The target was a cytidyltransferase-like domain-containing protein from unclassified Candidatus Gracilibacteria.

Target sequence: MFENREKNMQKGKTKIFKTGMVFGTFDLFHAGHEFYICEAKKHCENLVVVVARDARVLSGKGFLPNENEDLRREKIAKFLEKKFGENPGNHAIIGDEKNIFAPIEQFSPEILFFGYDQKVPEKILSEKFPNIQTMRIGSYFPEKFKSSILRKNLEKNPEK

Starting minibinder sequence: NIEEYFKVFKEFWDEAEGEPEDAEIDSFSAETFKFYIKEKLGVDISDEIFQELKKRYKELKKQ

Predicted starting complex, target first:
Amino acid sequence: MFENREKNMQKGKTKIFKTGMVFGTFDLFHAGHEFYICEAKKHCENLVVVVARDARVLSGKGFLPNENEDLRREKIAKFLEKKFGENPGNHAIIGDEKNIFAPIEQFSPEILFFGYDQKVPEKILSEKFPNIQTMRIGSYFPEKFKSSILRKNLEKNPEK
Amino acid sequence: NIEEYFKVFKEFWDEAEGEPEDAEIDSFSAETFKFYIKEKLGVDISDEIFQELKKRYKELKKQ
């Protein structure tokens, strides 16, 4: 099956980055998370998935995730292997306790992927990591063709 | 100067797609805001202040 994005980009000019990175909680791993990861992987040879620590989720959200960080990381690691095979360049890691940017310093990604609801401090990132690109993962629920078909296991897009 | 912080908080989060009336801000976005407000206002937001800003934002969105 051909990639629609590559066809839309006039074949052969789609850049494949060496290493890309995504951040997220990935609690109760579901099809939306799978779509997000798969879309990111299309743009890079190696994908590092950074799973938020329980403590950071608690600090930011005010409550703990349903699954602890080790289980959440393990589910991502298994998904990466199942979907993309054994690739020592793909990683599921738990974020750093003190410096949320430490994984960026460790893996030197060429690109960061962000969801539709994430703010990107581009000035700060440009100052700290001037050669790292960013990309938004677009609509990961193509709700326009499925407005009457809504998966109850997936969070609804908050377009309403 | 919590009012000034809330003005910045509201401006930052109102434009976040998919960030509704809930206080469910993911960890990366929360840390990103903390860097943003530090750059904009020169202040370090404690976890306690951050939770207060979220509480006010949640209450504002319920109205």

Every structure and binding effect described here was computed, and none was measured.

The first trial changed binder Ile25 to Leu and Asp47 to Glu. Ile25, in a loop, grazed target Gly60 and Lys61, while Asp47, in helix 3, hydrogen-bonded to target Ser59. The prediction was a looser binder than the starting design, which remained the baseline. The variant could not be placed reliably on the target, so no contacts explained the loss.

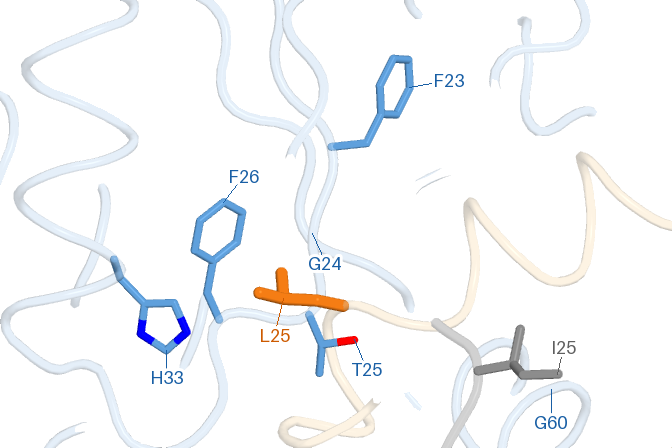
Ile25 to Leu overlaid on the earlier pose near target Phe23, Thr25 and Gly60, with the old side chain gray, the new one orange and target residues blue. These views use one predicted model apiece and draw its polar contacts as dashes; the discussion ignores those that don't recur across predictions.

Trial 2 changed Phe28 to Trp and Phe50 to Thr. Phe28, in helix 2, sat against target Phe23, Phe101 and Phe114, and Phe50, in helix 3, against target Gly60. With these mutations, predicted affinity fell. No dependable pose emerged. Tryptophan may have been too bulky for that aromatic cluster, but it was not tested alone.

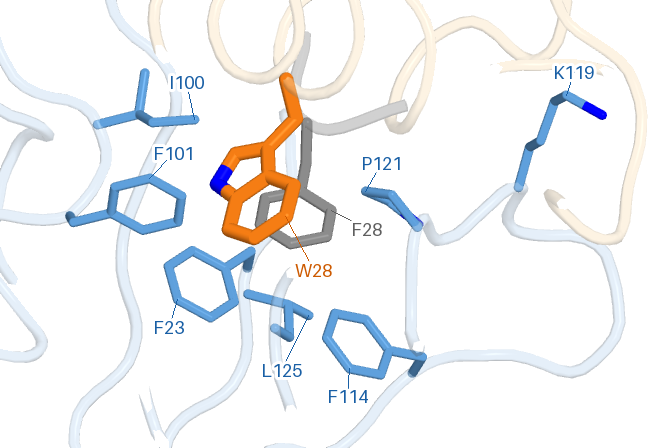
Phe28 to Trp among target Phe23, Phe101 and Phe114.

Trial 3 changed Glu17 to Gln, at a loop position with no steady target contact, and Phe28 to Leu, in the same aromatic cluster. The variant was expected to bind less tightly than the baseline. Its pose was uncertain, though leucine plausibly filled the space less well than a ring.

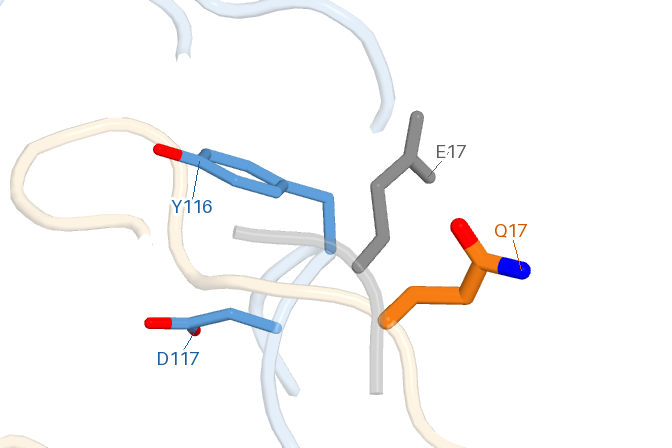
Glu17 to Gln overlaid on the earlier pose near target Tyr116 and Asp117.

Trial 4 changed Glu17 to Arg and Pro20 to Gly, two loop residues without a steady partner on the target. Predicted affinity improved, and both mutations entered the baseline. Arg17 lay against target Glu122 and hydrogen-bonded through its backbone to target Arg136, while Gly20 made no lasting contact. Binder Ala23, Ser29 and Thr32 gained contacts with target Lys119, Pro121 and Ile124, respectively, and binder Ala16 lost its contact with that lysine. Either a better charge match or a loop freed from proline's constraint could have helped.

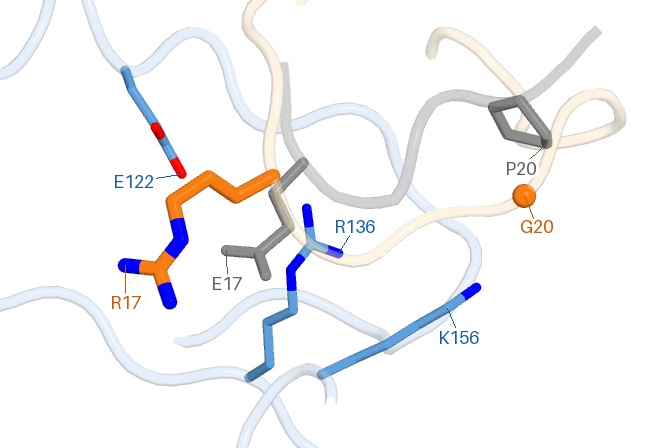
Glu17 to Arg and Pro20 to Gly near target Glu122 and Arg136, with the old binder overlaid on the new pose.

Trial 5 changed Gly18 to Ser and Ser29 to Asp. Gly18, in the loop, brushed target Tyr116 and Arg136. Ser29, in helix 2, hydrogen-bonded to the backbone of target Lys119 and rested on target Pro121. Afterwards, the binder was predicted to hold on far more loosely than the baseline. It had no reliable pose. Aspartate cannot donate a hydrogen bond as serine does, and its charge may have been costly so near the target backbone.

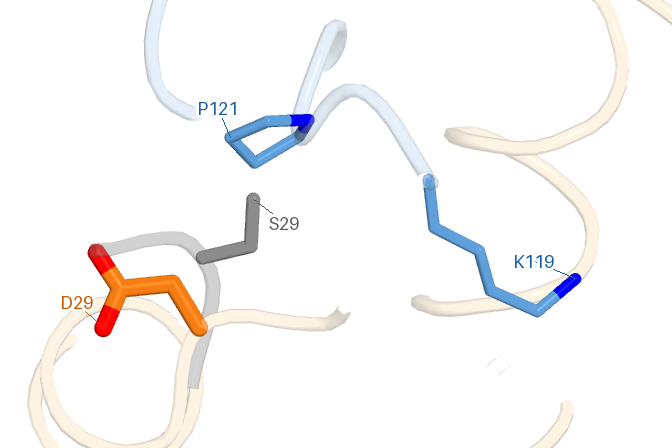
Ser29 to Asp overlaid on the earlier pose beside target Lys119 and Pro121.

Trial 6 changed Arg17 to Ser and Glu19 to Trp. Arg17 contacted target Glu122 and Arg136, and Glu19, in the same loop, formed a salt bridge with target Lys119. The computed outcome was looser binding. The complex was not modelled with confidence, but trading a salt bridge for a bulky neutral ring was one possible cause.

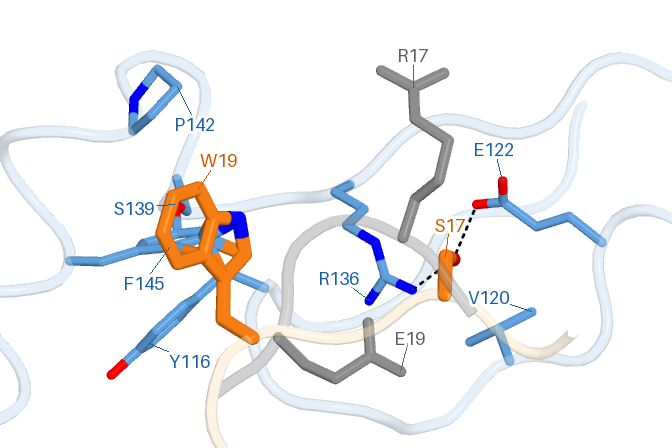
Glu19 to Trp and Arg17 to Ser near target Tyr116, Glu122 and Arg136.

Trial 7 changed Glu31 to Asn and Thr32 to Val, both in helix 2. Glu31 made a salt bridge with target Arg56 and touched target Ile100, while Thr32 met target Ile100, Phe101, Pro121 and Ile124. With this pair, predicted affinity rose, giving a new baseline. Asn31 kept both partners, now hydrogen-bonding to the arginine, and Val32 sat against target Phe101 and Pro121. Binder Arg17 and Glu19 gained backbone hydrogen bonds with target Val120 and Tyr116, and binder Ala16 regained target Lys119, although binder Phe28, Phe35 and Tyr36 lost some packing. Valine probably suited the greasy patch better than threonine's hydroxyl did, but the credit could not be divided.

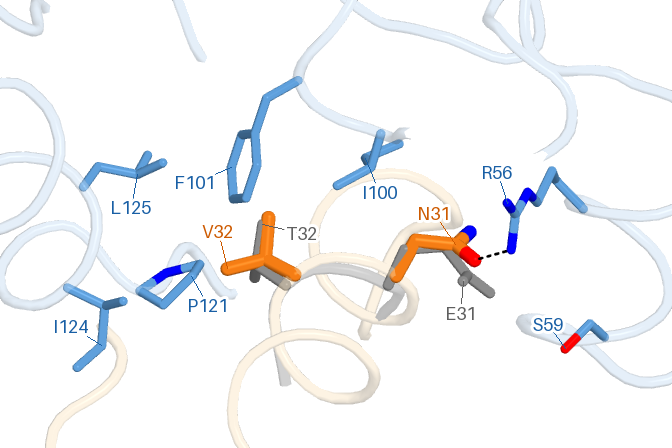
Thr32 to Val and Glu31 to Asn with target Arg56, Ile100, Phe101 and Pro121.

Trial 8 changed Trp13 to Asp in helix 1 and Ala16 to Met in the loop. Both original residues leaned on target Lys119. This variant was expected to bind much less tightly than the baseline. Asp13 formed a salt bridge with that lysine and Met16 reached target Val120 and Pro121, but binder Glu24 lost its backbone hydrogen bonds to target Asp117 and Lys119. The new side-chain contacts apparently could not make up for disturbed backbone pairing.

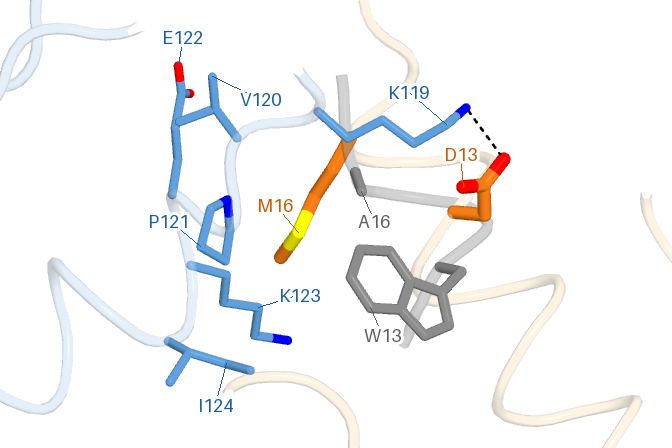
Ala16 to Met and Trp13 to Asp beside target Lys119, Val120 and Pro121.

Trial 9 changed Lys10 to Ser and Arg17 to Glu. Lys10, in helix 1, had no steady target contact, whereas the backbone of Arg17 bonded to target Val120 and Arg136. Predicted affinity was essentially unaltered, and the baseline stayed. Ser10 remained unengaged, and Glu17 only skimmed target Lys119 and Arg136. That tolerance suggested the gain in trial 4 had not depended on arginine's charge.

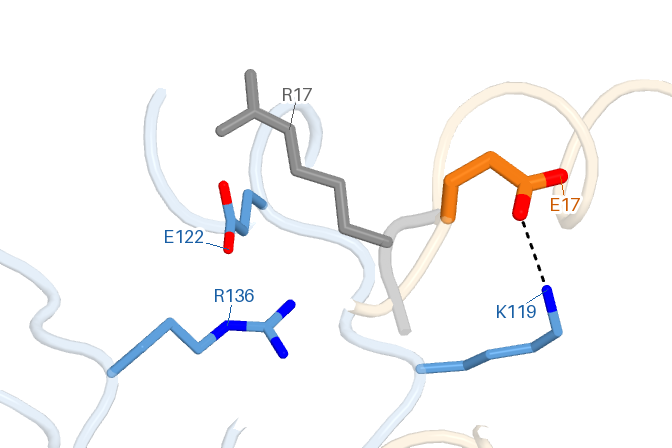
Arg17 to Glu near target Lys119, Glu122 and Arg136.

Trial 10 changed Glu15 to Asp and Tyr36 to Leu. Glu15, in helix 1, formed a salt bridge with target Lys123, and Tyr36, in helix 2, lay against target Ile124. The resulting binder was predicted to hold on more loosely than the baseline. Leu36 kept the isoleucine contact, but Asp15 hardly reached the lysine, so the shorter acid was the likelier culprit.

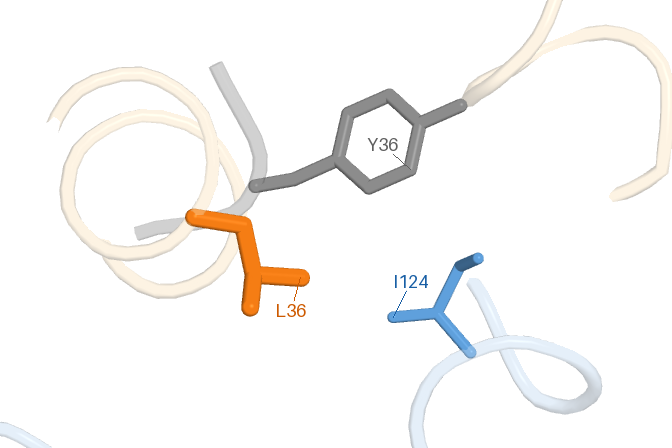
Tyr36 to Leu beside target Ile124.

Trial 11 changed Glu24 to Ala and Phe28 to Ile. Glu24, in the loop, paired its backbone with target Asp117 and Lys119, and Phe28 nestled among target Phe23, Ile100, Phe114 and Leu125. The prediction was a far looser binder. No trustworthy pose was found. Since Glu24 bonded through its backbone, suspicion fell more on replacing the flat ring with a branched side chain, though alanine could also have altered the loop.

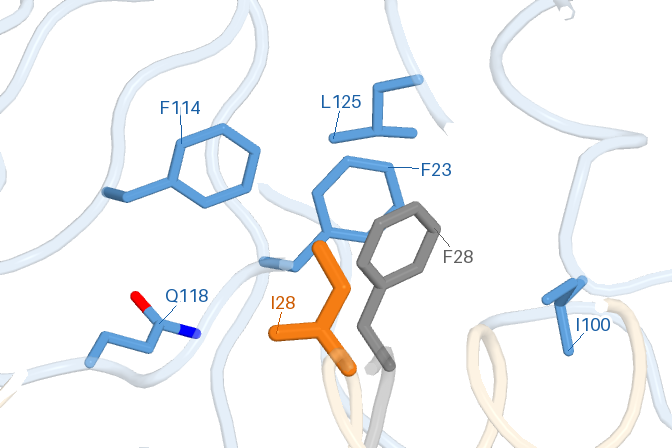
Phe28 to Ile among target Phe23, Ile100, Phe114 and Leu125.

Trial 12 changed Arg17 to Lys and Phe35 to Ala. Arg17 still bonded to target Val120 and Arg136, while Phe35, in helix 2, rested on target Phe101 and Lys128. Predicted affinity held steady, and neither mutation was kept. Lys17 preserved the backbone bonds and touched target Glu122, Ala35 scarcely met target Phe101, and binder Ala16 slipped off target Lys119. The ring at position 35 seemed dispensable.

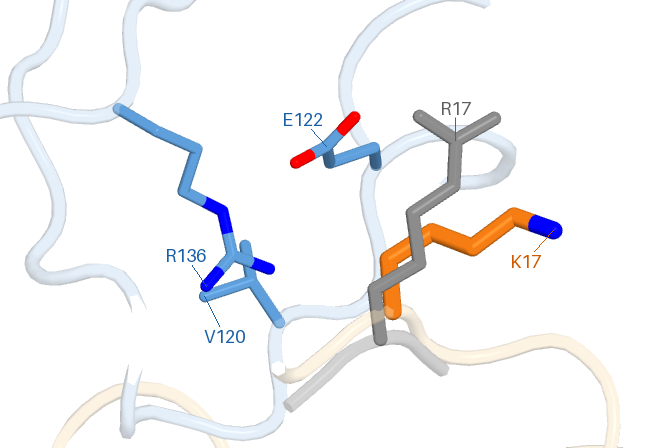
Arg17 to Lys with target Val120, Glu122 and Arg136.

Trial 13 changed Lys34 to Leu and Phe35 to Gln. Lys34, in helix 2, hydrogen-bonded to target Ser59, and Phe35 contacted target Phe101 and Lys128. The variant was expected to bind more tightly and became the baseline. Leu34 only grazed the serine, but Gln35 hydrogen-bonded to target Asn99 and the backbone of target Ile100, while lying against that isoleucine and target Phe101. Binder Ser27 and Asn31 gained bonds to the backbone of target Arg56, and binder Ala30 met target Gly60. Glutamine's amide could satisfy polar groups that phenylalanine and alanine could not, though Leu34 may also have helped by favoring the helix.

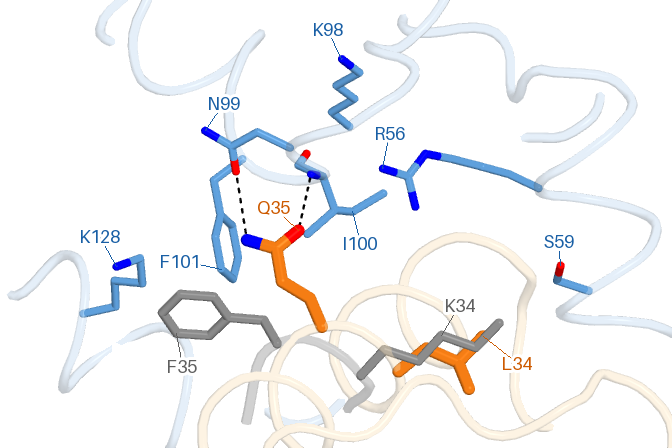
Phe35 to Gln and Lys34 to Leu near target Ser59, Asn99, Ile100 and Phe101.

Trial 14 changed Ser27 to Val and Phe50 to Thr. Ser27, in helix 2, bonded to the backbone of target Arg56, and Phe50 lay on target Gly60. Predicted affinity improved, and both were carried forward. Val27 fitted against target Arg56, Val57 and Lys61, whereas Thr50 only brushed target Ser59 and binder Ala30 lost its contact. Nonpolar packing against the target valine and the long carbon chains of arginine and lysine probably outweighed the lost hydrogen bond. Tolerance of Thr50 here also pointed to Trp28 as the problem in trial 2.

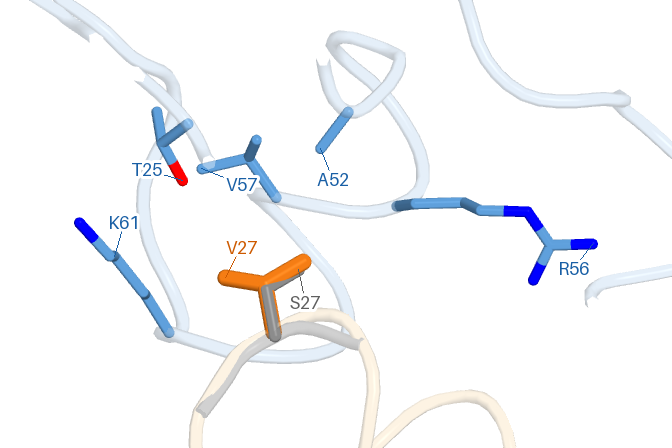
Ser27 to Val with target Arg56, Val57 and Lys61.

Trial 15 applied Gly18 to Ser and Ser29 to Asp to the updated baseline. Gly18 lightly touched target Tyr116, Gln118, Lys119 and Arg136, and Ser29 still met target Pro121 and the backbone of target Lys119. The binder was predicted to hold on far more loosely. As in trial 5, no reliable pose emerged, so the intervening gains had apparently not made room for this pair.

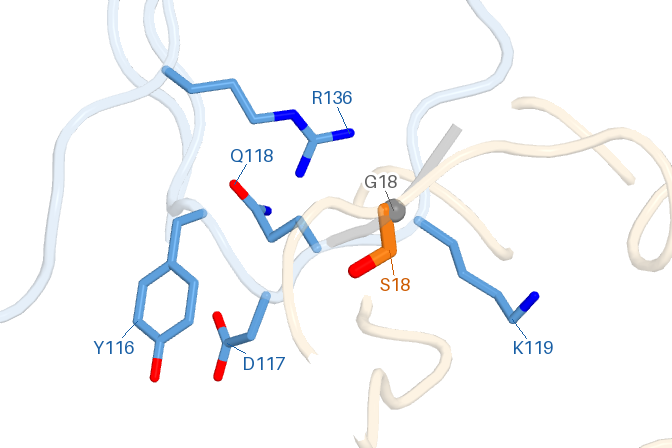
Gly18 to Ser near target Tyr116, Gln118, Lys119 and Arg136.

Trial 16 changed Phe28 to Met and Ser29 to Gly. Phe28 sat among target Phe23, Ile100, Phe114 and Leu125, and Ser29 against target Lys119 and Pro121. The computed outcome was looser binding than the baseline. Met28 kept only the phenylalanine contacts, and Gly29 had no steady partner. Binder Asp26 gained a hydrogen bond to target Gln118, while binder Asn31 lost touch with target Ile100. An underfilled pocket and the missing serine hydroxyl could both have contributed.

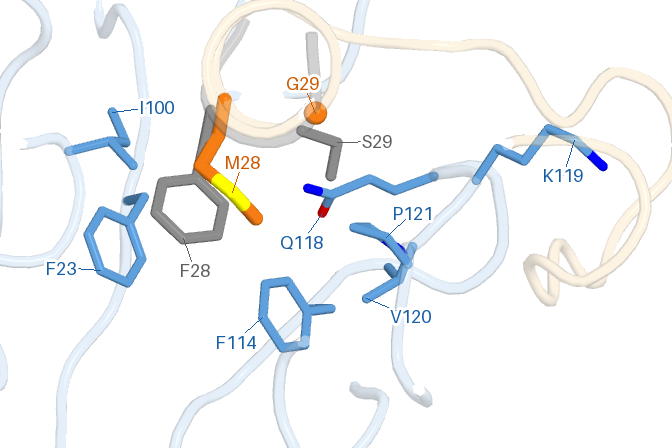
Phe28 to Met and Ser29 to Gly with target Phe23, Phe114, Lys119 and Pro121.

Trial 17 changed Gly18 to Ser and Thr50 to Phe. Gly18 skimmed target Tyr116, Gln118, Lys119 and Arg136, and Thr50 skimmed target Ser59. Predicted affinity held steady, so the baseline was retained. Ser18 settled against target Lys119, and Phe50 returned to target Gly60. Unless the two effects cancelled, this implicated Asp29 in the losses of trials 5 and 15, and Val27 in the gain of trial 14.

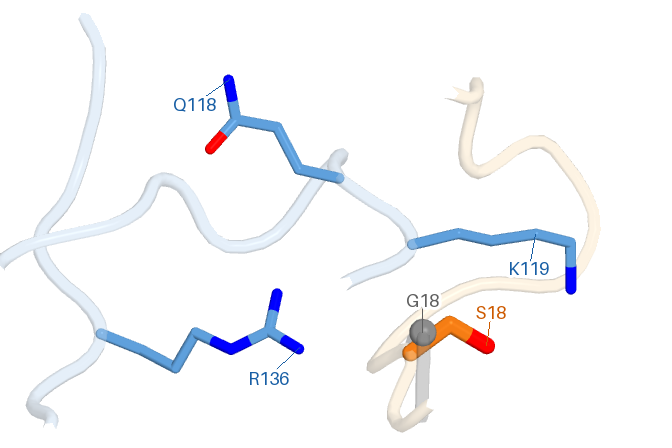
Gly18 to Ser beside target Gln118, Lys119 and Arg136.

The best design overall came from trial 14 and was predicted to bind far better than the start. It carried Glu17 to Arg, Pro20 to Gly, Ser27 to Val, Glu31 to Asn, Thr32 to Val, Lys34 to Leu, Phe35 to Gln and Phe50 to Thr.

Final sequence: NIEEYFKVFKEFWDEARGEGEDAEIDVFSANVFLQYIKEKLGVDISDEITQELKKRYKELKKQ

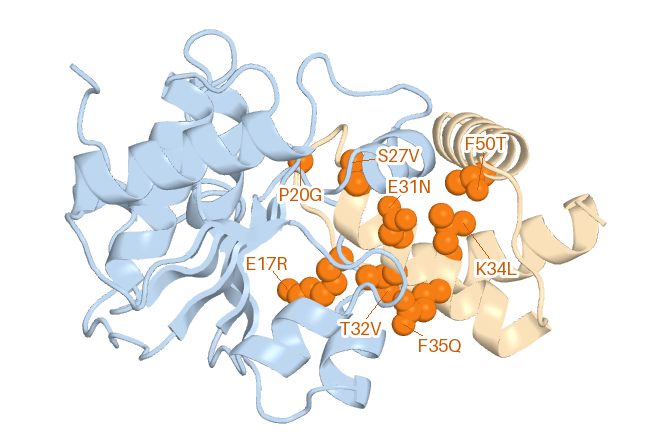
The whole final complex, with the target pale blue, the binder pale orange and side chains that differ from the start as orange spheres.

Against this target, the predictions favored an interface centered on binder helix 2. Its nonpolar anchors were Phe28 in the pocket of target Phe23, Ile100, Phe114 and Leu125, and small hydrophobic residues at 27 and 32. Between and beside them, neutral polar side chains supplied hydrogen bonds: Ser29 to the backbone of target Lys119, Asn31 to target Arg56, and Gln35 to target Asn99 and Ile100. The favored loop had glycine at 20 and paired its backbone at 17, 19 and 24 with the target stretch from Tyr116 to Val120. Binder Trp13 and Glu15 met target Lys119 and Lys123, while binder Asp47, Gln51 and Lys54 hydrogen-bonded around target Ser59 and Gly60.

The predictions allowed some variation at binder positions 10, 17, 18 and 50. They disfavored every variant that replaced Phe28 or Ser29, as well as those that shortened Glu15, put tryptophan at 19 or disturbed the loop's backbone pairing, although each of those mutations was only ever tested alongside another.